# Recognition of the Kinase RsbW by a Helical Minibinder

The target was the serine/threonine-protein kinase RsbW from Saccharopolyspora: MTEGAAASPEESTVVEIRIAARPGQLPVLRAVVGDLAMRSDFDVDAIADLRLAVEEACASLVQLAQPGSWLSCQLSSDAVQFAMTAEVESADGAGPRTDTFSWRVLTALADKVSTEVVAVHPGSDHLVRIELIKTRTVGP

The starting design was a 73-residue minibinder: PDEEREEVIEGLPELPTPSQVEAFARYLRKRGFDPAFRLDVLRQLLERTSNPEIRELVRQEIEEIEERRRRRQ

Co-folded model of the target and the binder:
């Protein structure tokens, strides 16, 4: 009998989500993250960490986003890890500050967190990205 | 060490969301801070928060730590 949502190591699930860059839209993302991690057999503690980490990361991006713009997320999960890449368009070339409480929380809840800022055109908008990864832990 | 503890205190949010309260409590546990420090930090957060819903969530985190300390004694 097969166990869990992930079924096998070669099988992974990728979900792409585009939602308005507003705090009120983040519950949709939380729900998707929870379901995806559960299907990949992450334990309850790891799922809680992932939901909170993704929400905090995306809340940081929403704060930077241009009014009326989108938050784009790619989520993937398999037997080895959960990964998210999220991005917004921002008028400011500054990415998330990494010397903040929010960043410290992210680095404690996820195994790898990074950020990148890419200029779209000279003197124009930027793409601000956060990537996070959480490795599936083997229980006792 | 003392530097990391100071950074935690300096980084306390002024107006935490419900999810930020949970995330912060989990952060403190995951970093391995002792219960006395975690209680001190959470009490400071409680003093800075006026929203009744957020205050109740912070109180619940404090009580959980205090309850565990009572059981271990």
């Amino acid at each position: 009998m097969t166990e869990g949502a992930a079924a096998s190591p070669e099988e992974s699930t990728v979900v792409e989500i585009r939602i308005a860059a507003r705090p009120g839209q983040l519950p949709v993302l939380r729900a998707v993250v929870g379901d995806l991690a559960m299907r990949s057999d992450f334990d309850v503690d790891a799922i809680a960490d992932l939901r909170l980490a993704v929400e905090e990361a995306c809340a940081s991006l929403v704060q930077l986003a241009q009014p009326g713009s989108w938050l784009s997320c790619q989520l993937s999960s398999d037997a080895v890890q959960f990964a998210m890449t999220a991005e917004v368009e921002s008028a400011d070339g500054a990415g998330p500050r990494t010397d903040t409480f929010s960043w410290r929380v992210l680095t404690a809840l996820a195994d790898k967190v990074s950020t990148e800022v890419v200029a779209v055109h000279p003197g124009s908008d930027h793409l601000v990205r956060i990537e996070l990864i959480k490795t599936r832990t083997v229980g006792p | 060490p003392d530097e990391e503890r100071e950074e935690v205190i300096e980084g306390l949010p002024e107006l935490p969301t419900p999810s930020q309260v949970e995330a912060f409590a989990r952060y403190l546990r995951k970093r391995g801070f002792d219960p006395a420090f975690r209680l001190d930090v959470l009490r400071q957060l409680l003093e800075r928060t006026s929203n009744p819903e957020i205050r109740e969530l912070v109180r619940q985190e404090i009580e959980e730590i205090e309850e565990r300390r009572r059981r271990r004694q």

The site was largely helical. One side presented the target's acidic D45, D49, E55 and E56 around L52, and the other its nonpolar F101, V105 and A108 beside R104. The binder approached with its first two helices.

All structures and outcomes here were computed, and experiments might show different effects. Each mutant was made from the best design so far, the current lead, which was initially the starting design. Mutated residues always belong to the binder, and their contact partners to the target.

## E7V, V8A and S19D

E7 formed a salt bridge with target R104, V8 grazed that arginine, and S19 hydrogen-bonded to E55. When these mutations were modeled, the complex was greatly destabilized. No reliable pose emerged. Aspartate beside the target's E55 may have caused repulsion, although its effect was not isolated.

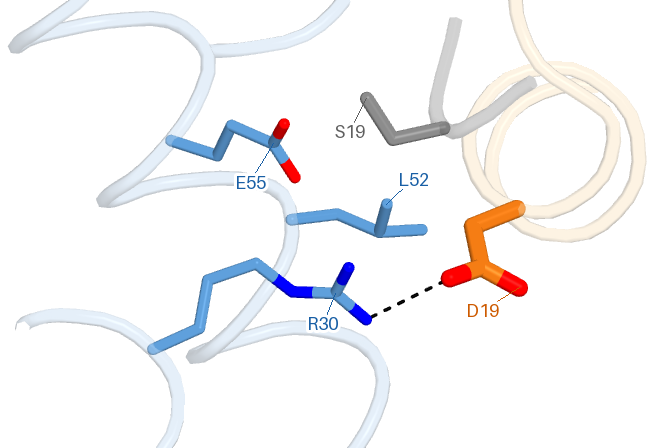
S19D near target R30, L52 and E55, with the old side chain gray, the new one orange and target residues blue. Only one of the repeated predictions is pictured each time, with dashes for its possible hydrogen bonds; the text goes by what most predictions agree on, which may be fewer bonds.

## P13H and R26Y

P13 rested on target F101, while R26 formed salt bridges with D45 and D49 and hydrogen-bonded to the D45 backbone. With both mutations installed, the binder was predicted to be far inferior. Its placement was uncertain, plausibly because tyrosine offered no charge to the aspartates.

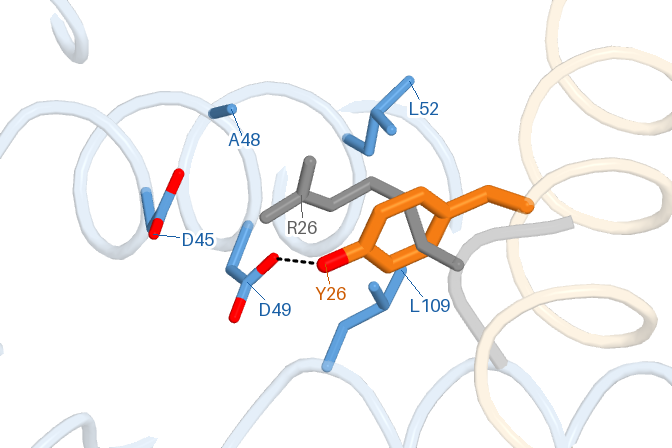
R26Y near target D45, D49 and L52.

## V8W, R26T and K30N

V8 lay at the edge of the interface, while R26 and K30 both paired with target D45 and D49. In the computed assessment, this mutant badly underperformed the current lead. It found no convincing pose, probably because both cations facing the aspartates had been replaced by shorter, neutral residues.

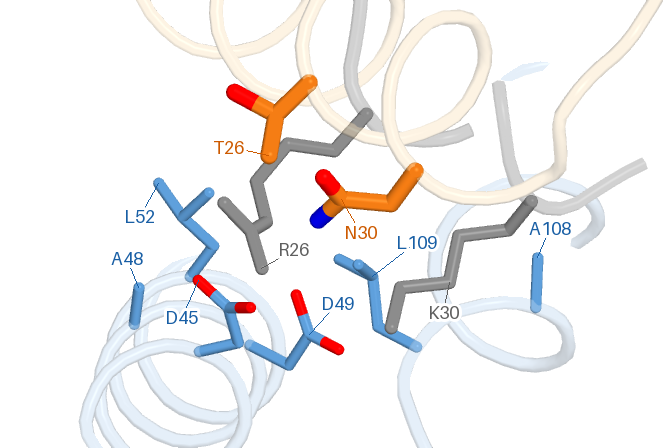
R26T and K30N near target D45 and D49.

## E4V and E7R

E4 had no steady partner, and E7 paired with target R104. When these mutations were modeled, the complex was essentially unaffected. R7 packed against R104 despite their like charges, and binder E14 and L15 replaced P13 on F101. The original salt bridge appeared dispensable, perhaps offset by these contacts.

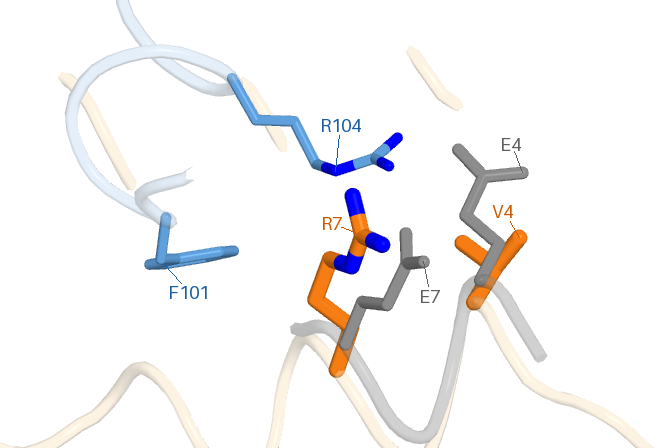
E7R and E4V with target F101 and R104.

## P13A, F24I and Y27L

P13 and F24 touched target F101, and Y27 lay across R104, V105 and A108. With the three mutations installed, the binder was predicted to be inferior. No dependable pose was obtained. Branched aliphatic side chains may have covered this surface less well than the two aromatic rings.

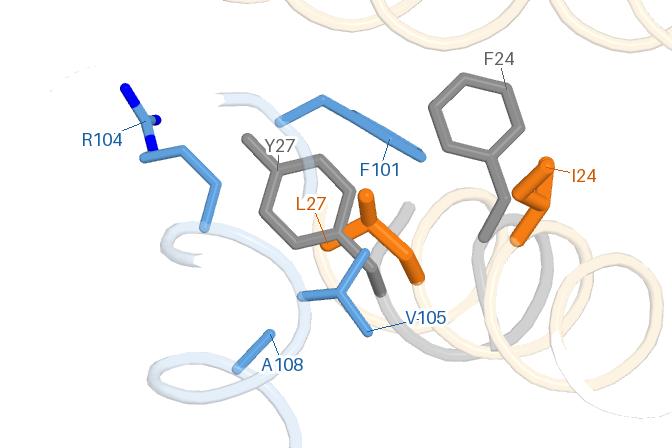
Y27L and F24I near target F101, R104, V105 and A108.

## S19D, E22D, R26Y and R31K

S19 bonded to target E55, E22 lay against L52, R26 bridged the aspartates, and R31 brushed A108. By prediction, the mutant fell far short of the current lead. Its docking was unresolved. Adding an acid while removing an arginine probably suited the acidic surface poorly.

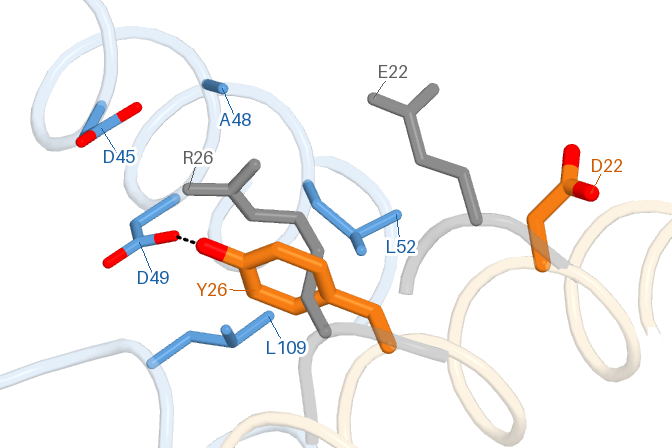
R26Y and E22D near target D45, D49 and L52.

## E4D, S19M and A23I

E4 lacked a stable contact, S19 bonded to target E55, and A23 sat against L52. Modeling these mutations gave a destabilized complex. M19 packed on E55 without the hydrogen bond, I23 reached L52, E56 and V105, and binder Y27 lost touch with R104. The added bulk may have disturbed the seating of the second helix.

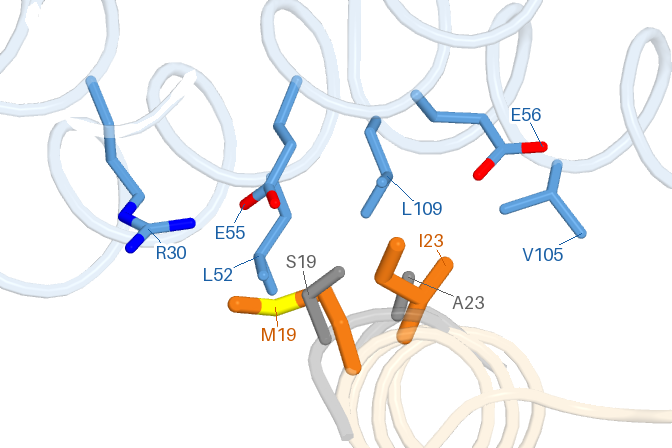
A23I and S19M near target L52, E55, E56 and V105.

## E22N, A23L, R26E and Y27L

E22 and A23 met target L52, R26 engaged the aspartates, and Y27 covered the patch around V105. Carrying all four mutations, the binder was expected to be much poorer. The model could not place it with confidence. Charge reversal opposite D45 and D49 was one likely cause.

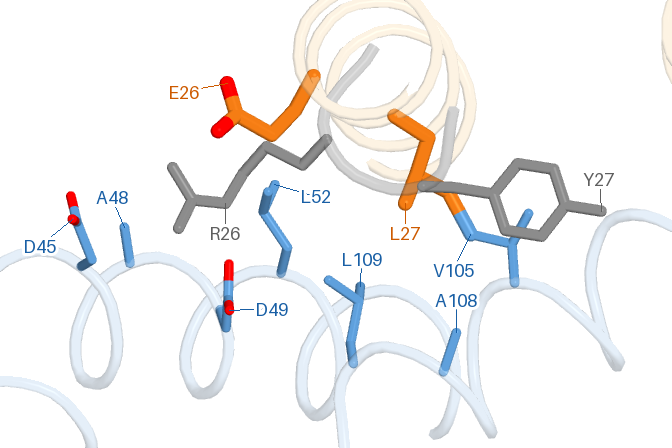
R26E and Y27L near target D45, D49, V105 and A108.

## P13I, S19A, Y27D and K30R

P13 contacted target F101, S19 bonded to E55, Y27 covered V105 and its neighbors, and K30 paired with the aspartates. The mutant was predicted to trail the current lead by a wide margin. No clear pose formed. K30R preserved charge, so a carboxylate facing the nonpolar patch seemed the likelier liability.

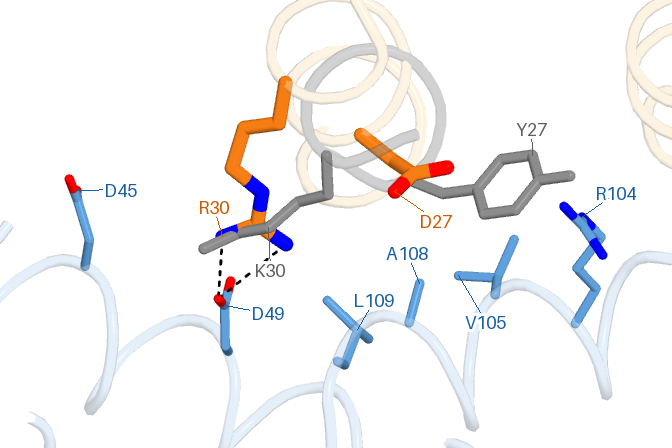
K30R and Y27D near target D45, D49, V105 and A108.

## E4A and Y27G

E4 made no lasting contact, whereas Y27 packed against target R104, V105 and A108. When the pair was modeled, the complex was severely destabilized. Its geometry was uncertain. Glycine probably accounted for this, since it removed the ring and tends to weaken helices.

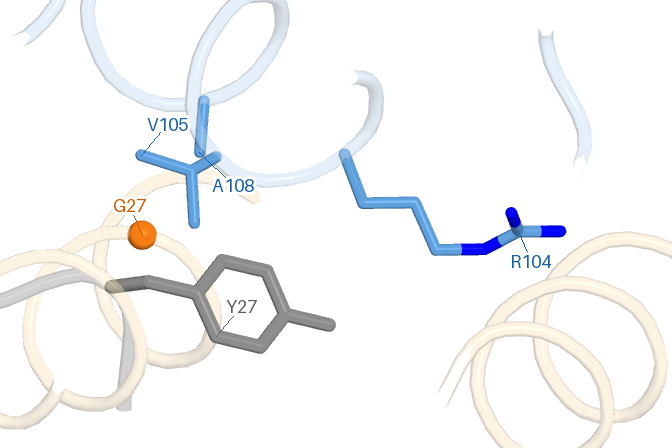
Y27G near target R104, V105 and A108.

## I9V, S19T, Q20N and R48A

I9 and R48 had no steady partners, while S19 and Q20 hydrogen-bonded to target E55 and E56, respectively. With these mutations installed, the binder was predicted to be roughly equivalent. T19 and N20 kept both bonds, as might be expected of similar polar groups. Binder V8 and E14 took over from P13 at F101.

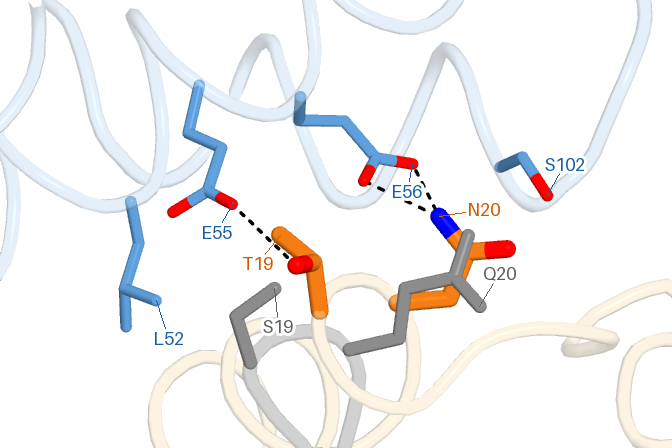
S19T and Q20N near target E55 and E56.

## E4D, V8A and R26K

E4 had no regular partner, V8 skimmed target R104, and R26 held both aspartates. In the calculation, the mutant underperformed the current lead. K26 kept the salt bridges and D4 gained one with R104, but the bond to the D45 backbone vanished, as did binder P13's contact with F101. Charge alone may not have replaced arginine's broader hydrogen bonding, although the accompanying mutations left this uncertain.

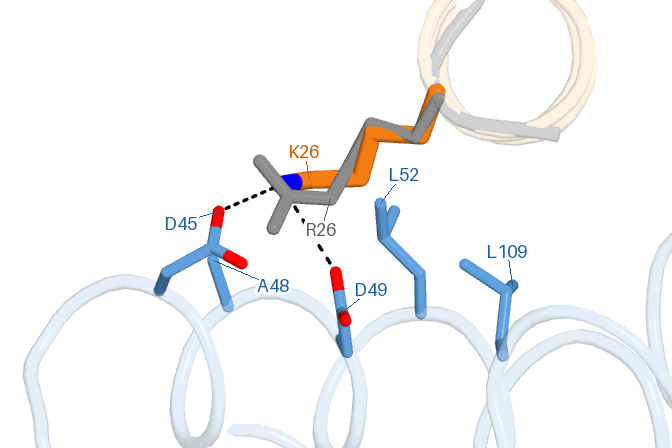
R26K near target D45, A48, D49 and L52.

## E7Y, S19T, Q20I and A23T

E7, S19 and Q20 made polar contacts with target R104, E55 and E56, respectively, and A23 touched L52. The modeled complex was about as stable as before. Y7 packed on D99 and R104, T23 met V105, and binder E4 paired with R104, while positions 19 and 20 lost their hydrogen bonds. Gains and losses may have canceled.

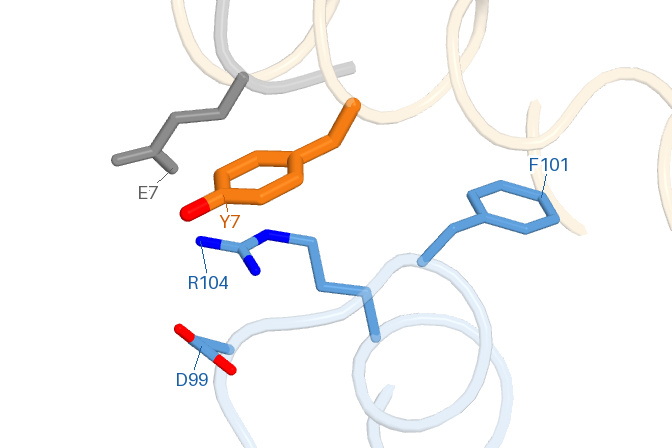
E7Y near target D99, F101 and R104.

## E7Y and Q20R

E7 paired with target R104, and Q20 hydrogen-bonded to E56. With these two mutations installed, the binder was predicted to be superior, and it became the current lead. R20 formed a salt bridge with E56, Y7 packed on F101 and R104, and binder E14 bonded to the backbone of F101 and S102. Because E7Y had also appeared in a mutant that showed no gain, the new charge pair was the likelier contributor.

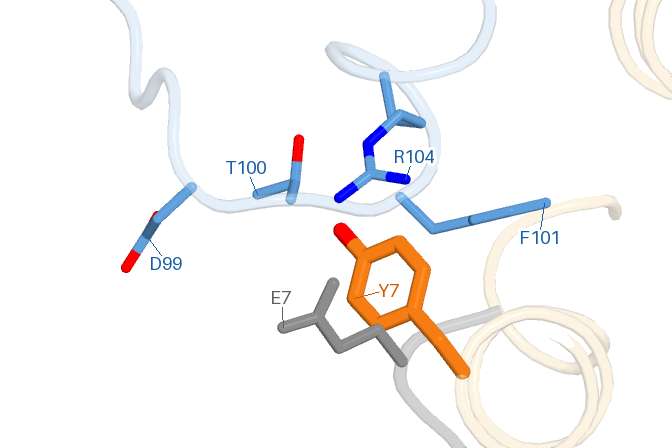
E7Y near target D99, T100, F101 and R104.

## L15M, S19H and V58I

In the new lead, L15 rested on target F101, S19 only grazed L52 and E55, and V58 had no steady contact. This mutant was computed to outperform the current lead and replaced it. M15 extended to S102, while H19 packed on both glutamates and hydrogen-bonded to E56. Histidine's combination of reach and polarity plausibly suited this acidic edge, though methionine may have shared the credit.

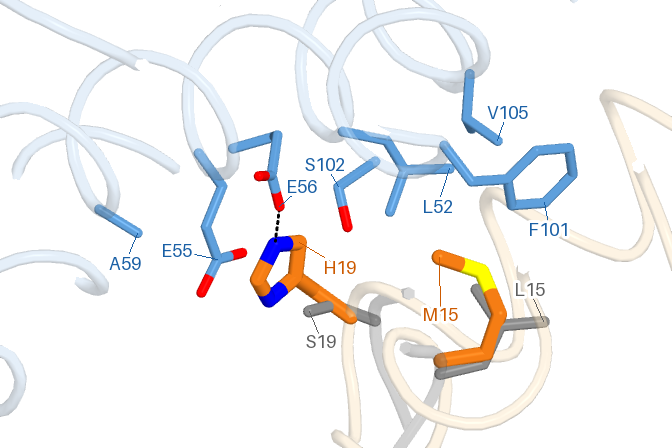
S19H and L15M near target E55, E56, F101 and S102.

## G11K, E14M, Y27D and R31K

G11 brushed target F101, E14 hydrogen-bonded to F101 and S102, Y27 covered the nonpolar patch, and R31 lay near the like-charged R104. When these mutations were modeled, the complex was strongly destabilized. No trustworthy pose remained. Losing the ring at 27 and the carboxylate at 14 could each have contributed.

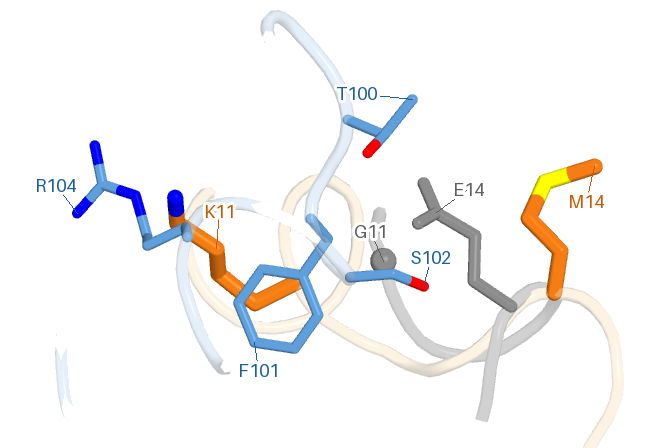
E14M and G11K, laid onto the earlier design's pose, near target T100, F101 and S102.

## R20Q, Y27F and R38Q

R20 paired with target E56 and bonded to S102, Y27 spanned F101, R104, V105 and A108, and R38 had no stable partner. With these mutations in place, the binder was predicted to be markedly inferior. Q20 kept only a hydrogen bond to E56, F27 missed R104, and binder Y7 and E14 withdrew from F101. Loss of the arginine may have loosened this whole region.

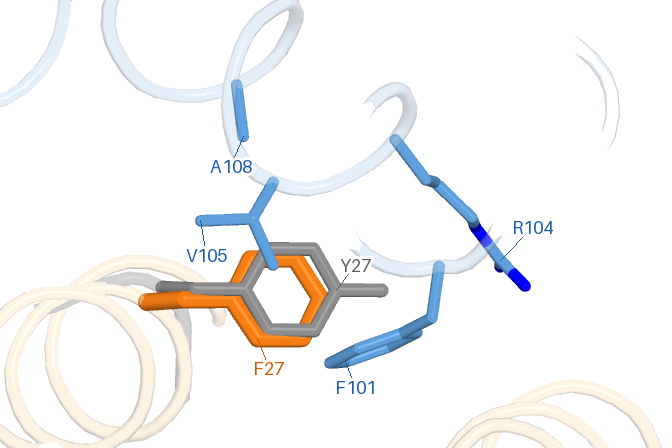
Y27F near target F101, R104, V105 and A108.

## Y7E, Y27F, R31M and E63A

Y7 packed on target F101 and R104, Y27 covered the nonpolar patch, R31 sat near R104, and E63 made no steady contact. By prediction, the mutant outperformed the current lead and took its place. The restored E7 touched F101, F27 kept the tyrosine's packing partners, and M31 lightly met R104 and A108. Removing the repulsion at position 31 may have helped. The tyrosine hydroxyl appeared unnecessary, which pointed further toward R20Q as the preceding mutant's weakness.

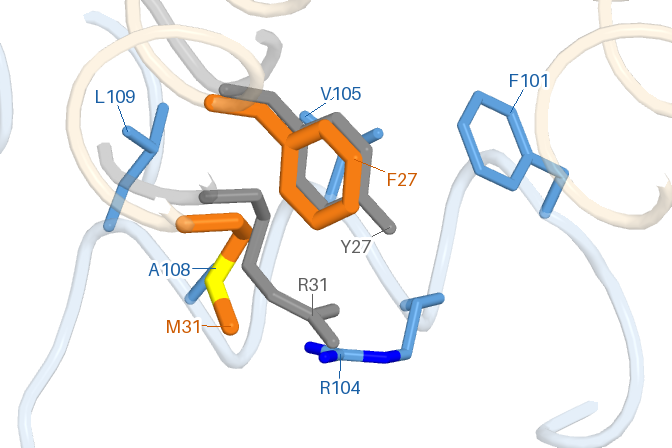
Y27F and R31M near target F101, R104, V105 and A108.

## What the target favored

This last mutant was the best overall, with a confidently modeled interface and a large predicted advantage over the start. It carried L15M, S19H, Q20R, Y27F, R31M, V58I and E63A.

Its sequence was: PDEEREEVIEGLPEMPTPHRVEAFARFLRKMGFDPAFRLDVLRQLLERTSNPEIRELIRQEIAEIEERRRRRQ

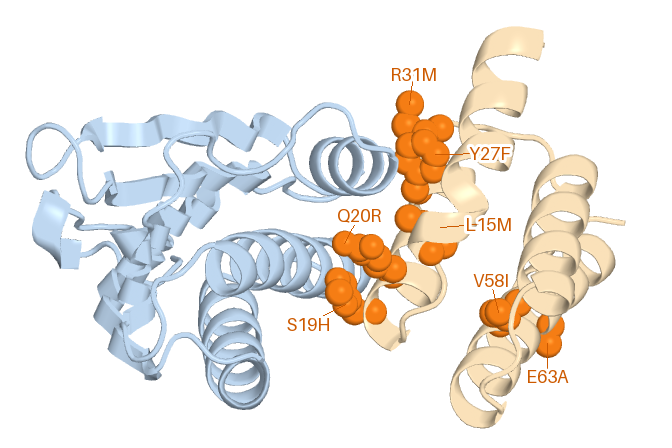
The final complex, with the target pale blue, the binder pale orange and side chains that differ from the start as orange spheres.

Because mutations came in groups, individual preferences remained inferences. Opposite the target's acids, the predictions favored cations and hydrogen-bond donors on the binder: R26 for D45 and D49, K30 alongside it, and R20 with H19 for E56. Between these groups, a small residue at binder position 23 suited target L52.

Around the target's F101, V105 and A108, the predictions favored an aromatic ring at binder position 27, supported by F24 and M15, with E14 bonding to the F101 and S102 backbone. Binder position 7 tolerated varied chemistry, and a neutral residue at 31 appeared preferable near target R104. They disfavored mutants that replaced R26, removed the ring at 27, put aspartate at 19, or placed leucine or isoleucine at 23.